Biochemist: A tryptophan sits just ahead of the cysteine pair in our target, a TlpA family protein disulfide reductase from Micrococcales. Its sequence is MTTDHPGKVVVVNVWASWCGPCRKEAPDLAAASRDTAKTARFVGLNIRDDREAAQAFTRAFKTPYPSIFDPEGKQLVKFSGQLSTTAIPTTLVIDRAGRSAARITGPVDRDTLAALITDTANGK

The starting binder is a nanobody, numbered sequentially along the chain: QVQLQESGGGLVQAGGSLRLSCAGSGRTLSDYDVAWFRQAPGKEREFVSSIDGSDGDTVYRDSVKGRFTIARDNAANAVYLQMNSLKPEDTAVYYCAALGVPDFNFYWGQGTQVTVSS

Predicted starting complex, target first:
Amino acid sequence: MTTDHPGKVVVVNVWASWCGPCRKEAPDLAAASRDTAKTARFVGLNIRDDREAAQAFTRAFKTPYPSIFDPEGKQLVKFSGQLSTTAIPTTLVIDRAGRSAARITGPVDRDTLAALITDTANGK
Amino acid sequence: QVQLQESGGGLVQAGGSLRLSCAGSGRTLSDYDVAWFRQAPGKEREFVSSIDGSDGDTVYRDSVKGRFTIARDNAANAVYLQMNSLKPEDTAVYYCAALGVPDFNFYWGQGTQVTVSS
């Protein structure tokens, strides 16, 4: 089909390389991203960090999706208070219409996130 | 919530050493991931080193590996950054930061100046 189909679910993950819970969830995020690749797009938002450390993190965990380097958290304003510069990790699930569907503070697990993404894609 | 206070900064000649301390109050730092950052004039704040709250694993930015050592002292409720073989490019205000596990909140200290003269 063409690009005229509705957009994918978007998953935004706010993280920092030195954040222990971020490291603990990183394999689950990678797996959930692969599990849902047809229905969702993942993007990281790397805050409170530096570029070299963030790059080392993504190499170590083989993160399969890109991150925006945003050490001062300036991109968070785009999410109308849904994301905070003082709460990491945070995962925001945005439905295919661009509306916030879920926000999870703290580490996520693969199966819970994949199920949430599938429900969100189906209009739950 | 935890309050953080850095100390140990100062003026030192290139090749010298300093030990920075990040003292916690209000809460025990032993459960926190703790990191050191630094910010030179006109530059963005950059990561230096971290120590994991649960397993004590350490991370260092490449430019400080082998020169800086981060260590935790739970009895003193503090985290230290031992800085050896200091270079002029290490000149910055050094900040400690902490991330608490149950609340996932991020706390900064006030900073301590390190100046390395050539």
């Amino acid at each position: 089909m063409t690009t005229d189909h509705p957009g994918k679910v978007v998953v935004v993950n706010v993280w920092a390389s030195w954040c222990g819970p971020c490291r603990k969830e990183a394999p689950d995020l990678a797996a959930a991203s692969r599990d849902t690749a047809k229905t969702a797009r993942f993007v990281g938002l790397n805050i409170r960090d530096d570029r070299e450390a963030a790059q080392a993190f993504t190499r170590a965990f083989k993160t399969p999706y890109p991150s925006i380097f945003d050490p001062e958290g300036k991109q968070l304003v785009k999410f109308s208070g849904q994301l905070s510069t003082t709460a990491i990790p945070t995962t925001l699930v945005i439905d295919r219409a661009g509306r916030s569907a879920a926000r999870i503070t703290g580490p996520v697990d693969r199966d819970t996130l994949a199920a949430l993404i599938t429900d969100t894609a189906n209009g739950k | 919530q935890v309050q953080l206070q850095e100390s140990g900064g100062g003026l030192v000649q290139a090749g010298g050493s300093l030990r920075l301390s990040c003292a916690g109050s209000g809460r025990t730092l032993s459960d926190y991931d703790v990191a050191w950052f630094r910010q030179a004039p006109g530059k963005e704040r950059e990561f230096v080193s971290s120590i994991d709250g649960s397993d004590g694993d350490t991370v260092y930015r490449d430019s400080v590996k082998g020169r800086f050592t981060i260590a935790r002292d739970n009895a003193a409720n503090a985290v230290y950054l031992q800085m050896n073989s200091l270079k002029p490019e290490d000149t910055a205000v050094y900040y400690c930061a902490a991330l608490g596990v149950p609340d996932f909140n991020f706390y900064w200290g006030q900073g301590t100046q390190v100046t390395v003269s050539s």

Structural biologist: That is target W18, and the binder surrounds it with framework and CDR side chains. All structures and binding effects here come from evaluating modelled interfaces, not from measurement.

Biochemist: What do A97V and L99I do in CDR3?

Structural biologist: A97 has no steady contact, while L99 rests against target W18, C19 and I88. Predicted binding is much weaker, with no reliable pose. Both replacements branch near the backbone and may crowd the site, but either could be responsible.

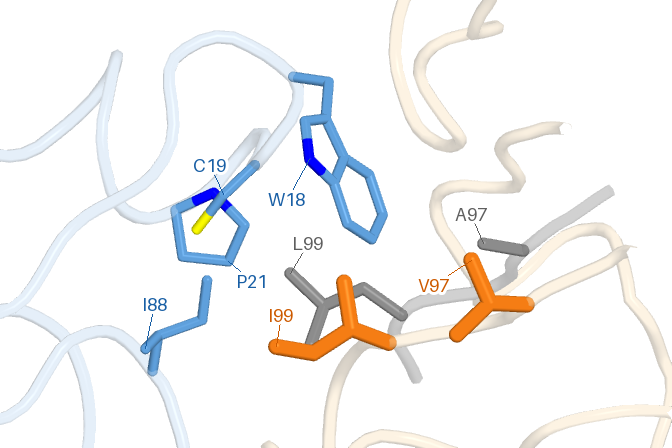
Edits L99I and A97V near target W18, C19, P21 and I88, with old side chains gray, new ones orange and target residues blue. The close-ups each come from a single predicted structure, whose polar contacts are dashed; the text counts only contacts that most of the models share.

Biochemist: And N105G with F106R, also in CDR3?

Structural biologist: N105 grazes target T86. F106 lies against target W18, R48 and T86, pairing backbones with T86. The mutant has far weaker predicted binding and no dependable pose. Arginine may be repelled by target R48, or glycine may loosen the loop.

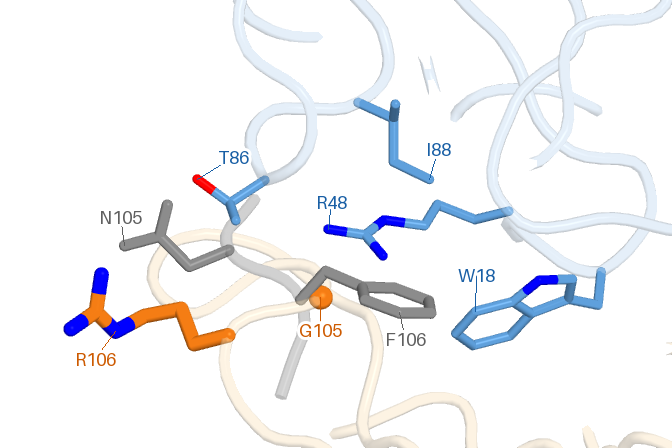
F106R and N105G, laid onto the earlier design's pose, near target W18, R48, T86 and I88.

Biochemist: What about L99F alone?

Structural biologist: It replaces the leucine touching target W18, C19 and I88. Predicted binding becomes much weaker, and the placement is uncertain. A rigid ring probably does not fit that space.

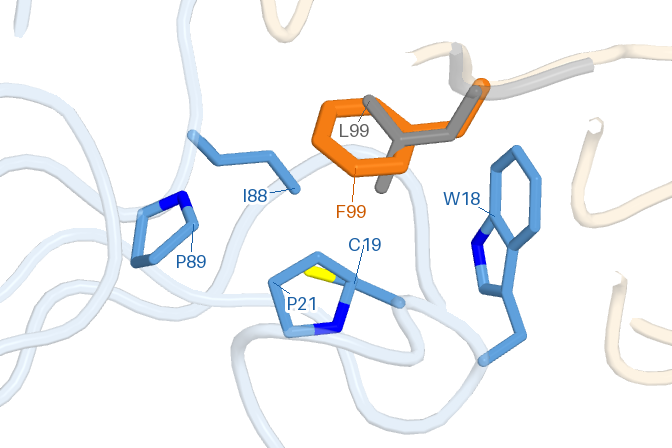
L99F beside target W18, C19, P21 and I88.

Biochemist: D33W and F104D?

Structural biologist: D33, in CDR1, touches target W18 and hydrogen-bonds to the G20 backbone. F104, in CDR3, covers target P21, T105, G106 and P107 and pairs backbones with I88. Binding is predicted to be far weaker, without a credible pose. Added bulk at 33 or charge on that largely nonpolar patch could explain it.

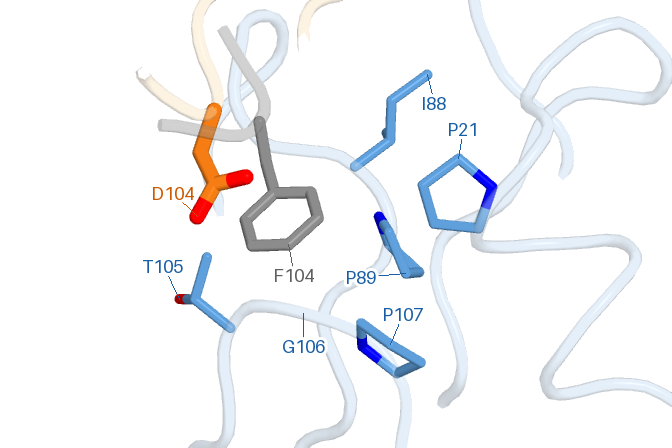
F104D, laid onto the earlier design's pose, near target P21, I88 and T105 to P107.

Biochemist: V101T with F104Y?

Structural biologist: V101, in CDR3, has no lasting contact, and F104 covers that same patch. Predicted binding is stronger, so this mutant becomes the current lead. Y104 keeps the ring's contacts and backbone bond, and T101 brushes target P21. The added hydroxyls may suit the interface edge, though the contacts don't show which edit helps.

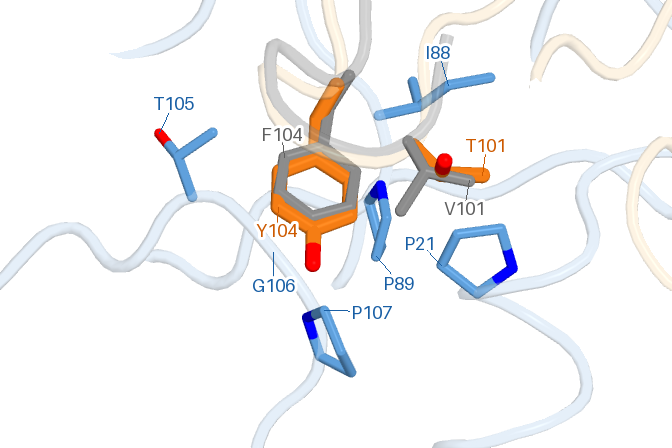
F104Y and V101T near target P21, I88 and T105 to P107.

Biochemist: What happens with D52T in CDR2?

Structural biologist: D52 forms a salt bridge with target R23. Predicted binding is about the same. T52 only skims target G20, and binder W108 loses touch with target R48. The bridge seems dispensable, though the current lead retains D52.

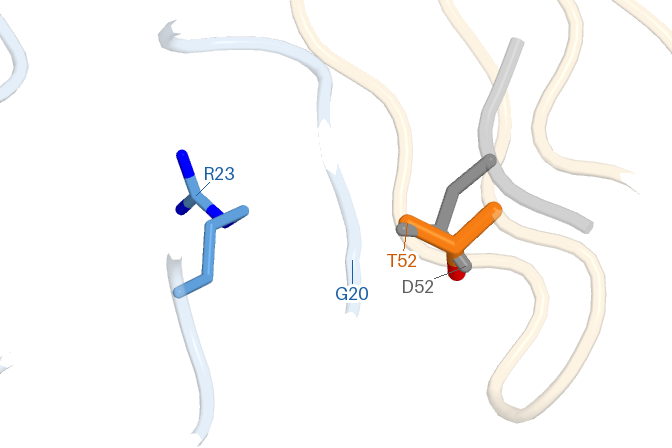
D52T near target G20 and R23.

Biochemist: D33Y together with L99I?

Structural biologist: D33 meets target W18 and G20, and L99 meets W18, C19 and I88. Much weaker binding is predicted. Y33 lies on target G20 and P21 without the hydrogen bond, I99 loses target C19, and the bridge to target R23 disappears. Either edit may spoil the fit around the tryptophan.

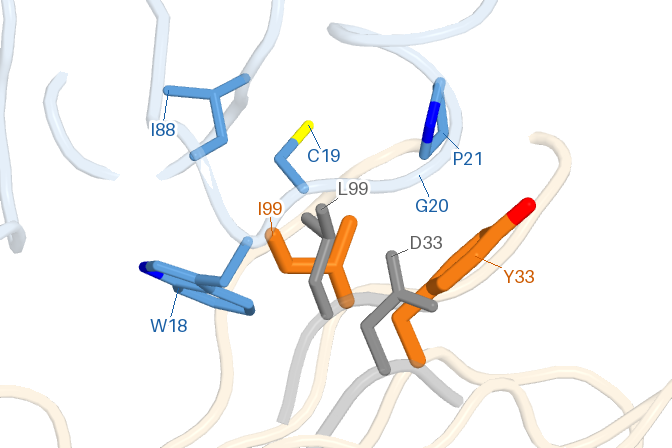
D33Y and L99I beside target W18 to P21 and I88.

Biochemist: D33V and Y104K?

Structural biologist: D33 bonds to target G20, and Y104 covers the patch between target P21 and P107. Predicted binding is far weaker, and no trustworthy pose emerges. Valine cannot make that side-chain hydrogen bond and lysine has no flat face, so both are suspects.

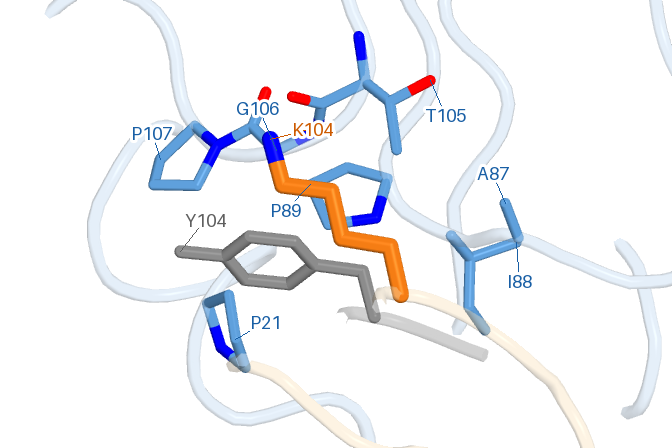
Y104K, laid onto the earlier design's pose, near target P21, I88 and T105 to P107.

Biochemist: How does F106Y fare?

Structural biologist: F106 now touches target W18, R48, T86 and I88. The edit gives stronger predicted binding and joins T101 and Y104 in the current lead. Y106 exchanges target W18 for I47 and A87, keeps the backbone pairing with T86, and hydrogen-bonds to the T85 backbone. Its hydroxyl probably anchors the ring. Binder L99 also reaches target P21, while binder N105 and F47 gain hydrogen bonds to target T86 and D50, respectively.

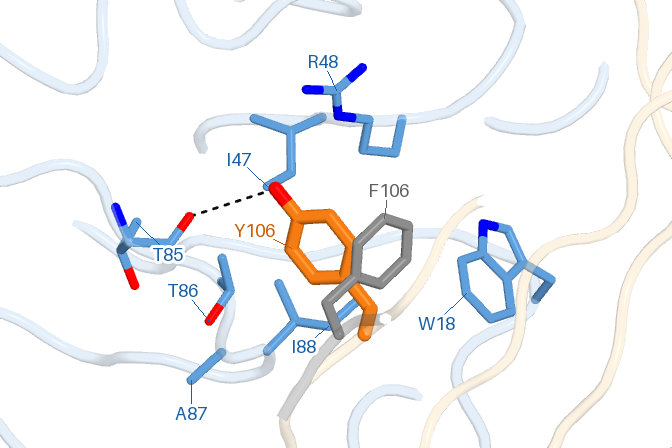
F106Y among target W18, I47, R48 and T85 to I88.

Biochemist: And N105A?

Structural biologist: N105 has that hydrogen bond to target T86. Predicted binding hardly changes, and the current lead stands. Alanine only grazes target T86 and A87, while binder R45 gains a bond to the target P71 backbone. The asparagine's bond appears optional.

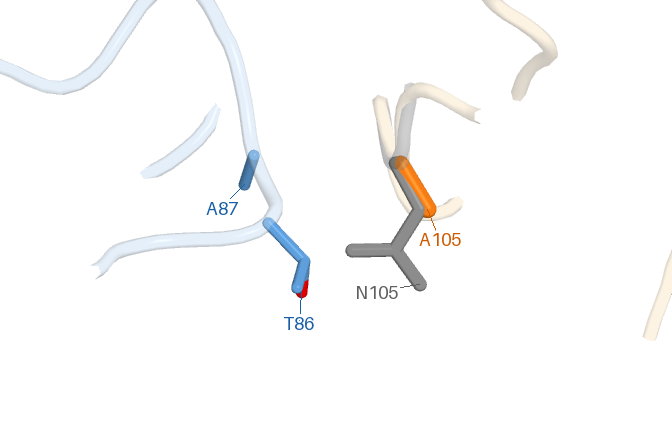
N105A beside target T86 and A87.

Biochemist: A97S with N105D?

Structural biologist: A97 now rests on target W18, and N105 bonds to target T86. This pair makes predicted binding much weaker. Both contacts survive, but binder F37, F47 and L99 lose links to target D49, D50 and P21, respectively. A hydroxyl against the tryptophan or the new negative charge might shift the fit.

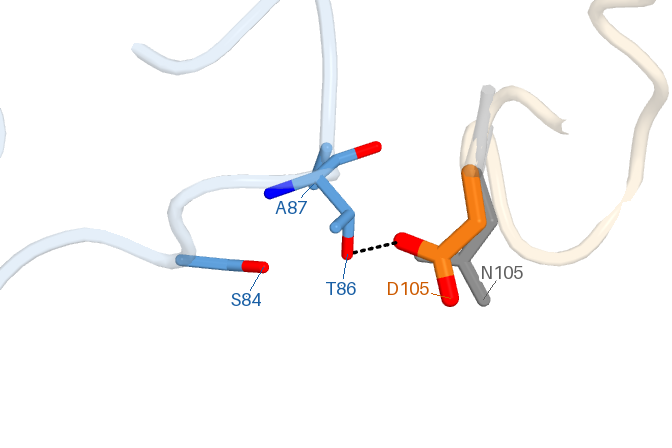
N105D near target S84, T86 and A87.

Biochemist: T101N and Y104E?

Structural biologist: T101 brushes target P21, and Y104 spans P21 and T105 to P107. Predicted binding turns out far weaker. N101 makes no steady contact, E104 merely skims target T86, and Y106 loses its bond to target T85. Uncovering the patch is a plausible cause, though the edits aren't separated.

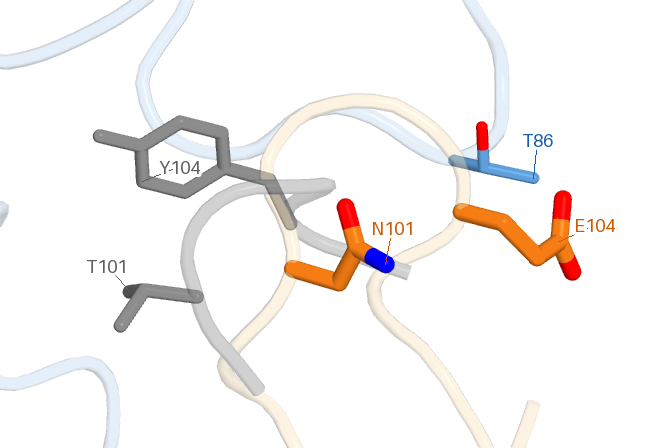
Y104E and T101N near target T86, with the old binder laid onto the new pose.

Biochemist: What about L99I with Y104L?

Structural biologist: L99 contacts target W18, C19, P21 and I88, and Y104 covers the neighboring patch. The prediction is much weaker binding, with an unresolved pose. Both replacements are hydrophobic, so shape probably matters at one or both positions.

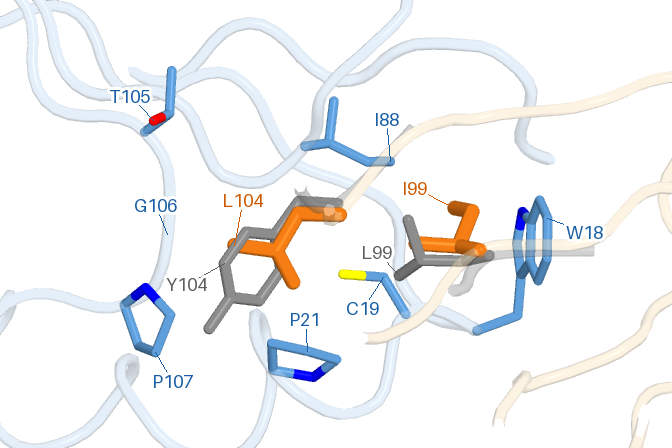
Y104L and L99I near target W18, C19, P21, I88 and T105 to P107.

Biochemist: D103Y with Y104T?

Structural biologist: D103, in CDR3, lightly touches target A87 and T105, next to Y104 on its patch. Predicted binding is far weaker. Y103 takes over the backbone bond to target I88 and lies on A87, T105 and G106, while T104 only grazes T86. The loop seems to slip by a residue, leaving the target's prolines uncovered.

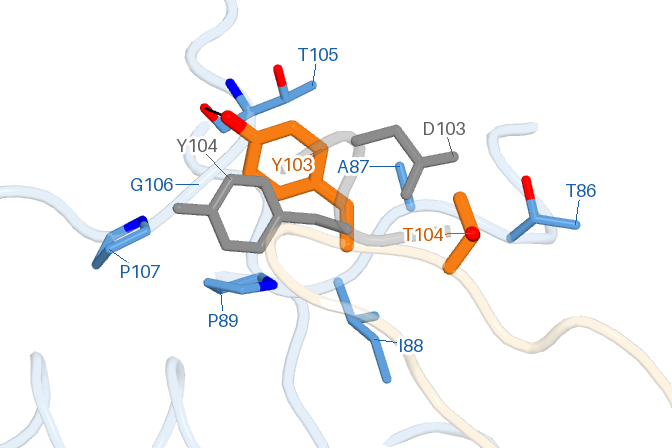
Y104T and D103Y near target T86 to P89 and T105 to P107.

Biochemist: Y104N by itself?

Structural biologist: It removes the ring from target P21 and T105 to P107. Weaker binding is predicted. N104 touches target A87 and still bonds to the I88 backbone, but leaves the patch, and binder D57 replaces D52 opposite target R23. This suggests that the ring's packing itself matters.

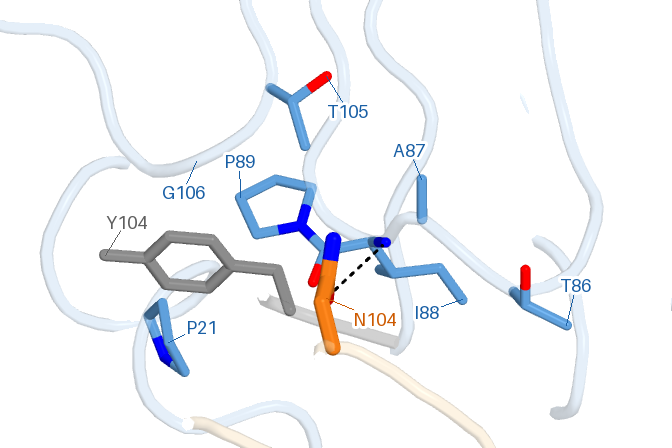
Y104N near target P21, A87, I88, T105 and G106.

Biochemist: T28S and D31N in CDR1?

Structural biologist: Neither original residue has a steady contact. Predicted binding is essentially unchanged, and neither edit is kept. The replacements also stay clear of the target, which likely explains it.

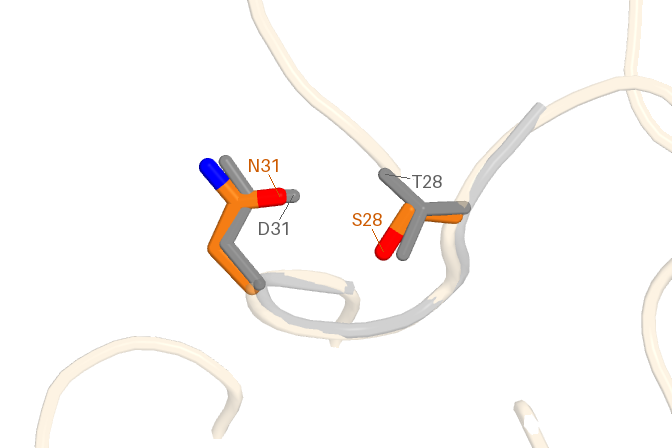
T28S and D31N, with no target residue close enough to be drawn.

Biochemist: And N105Q?

Structural biologist: N105 hydrogen-bonds to target T86. The mutant roughly matches the current lead in predicted binding. Glutamine preserves the bond and adds contact with target A87, apparently to little benefit.

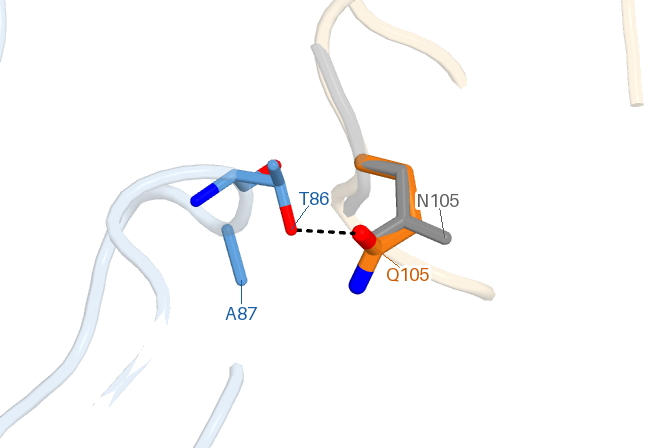
N105Q beside target T86 and A87.

Biochemist: Which design comes out best?

Structural biologist: The one carrying V101T, F104Y and F106Y, with a confidently modelled interface and much stronger predicted binding than the start: QVQLQESGGGLVQAGGSLRLSCAGSGRTLSDYDVAWFRQAPGKEREFVSSIDGSDGDTVYRDSVKGRFTIARDNAANAVYLQMNSLKPEDTAVYYCAALGTPDYNYYWGQGTQVTVSS

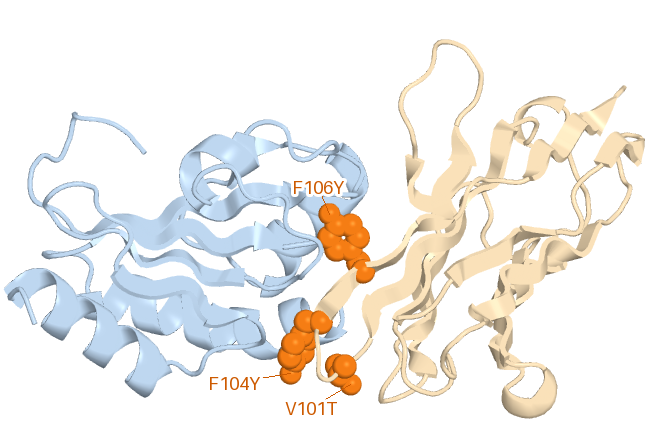
The whole final complex, with the target pale blue, the binder pale orange and side chains that differ from the start as orange spheres.

Biochemist: So what does this target want from a binder?

Structural biologist: The predictions favor a close fit around target W18, supplied by binder D33, A35, F37, A97 and L99. They favor an aromatic ring at binder 104, covering target P21 and T105 to P107, and tyrosine at 106, reaching the target T85 backbone. Those two positions also pair backbones with target I88 and T86. Salt bridges from binder D52 and R61 flank this core, though D52 looks replaceable, and binder 105 tolerates alanine or glutamine.

They argue against phenylalanine at binder 99 and against giving up the ring at 104. Isoleucine at 99, replacements at 33 or 97, and charge at 105 or 106 also look risky, but that evidence comes only from paired edits.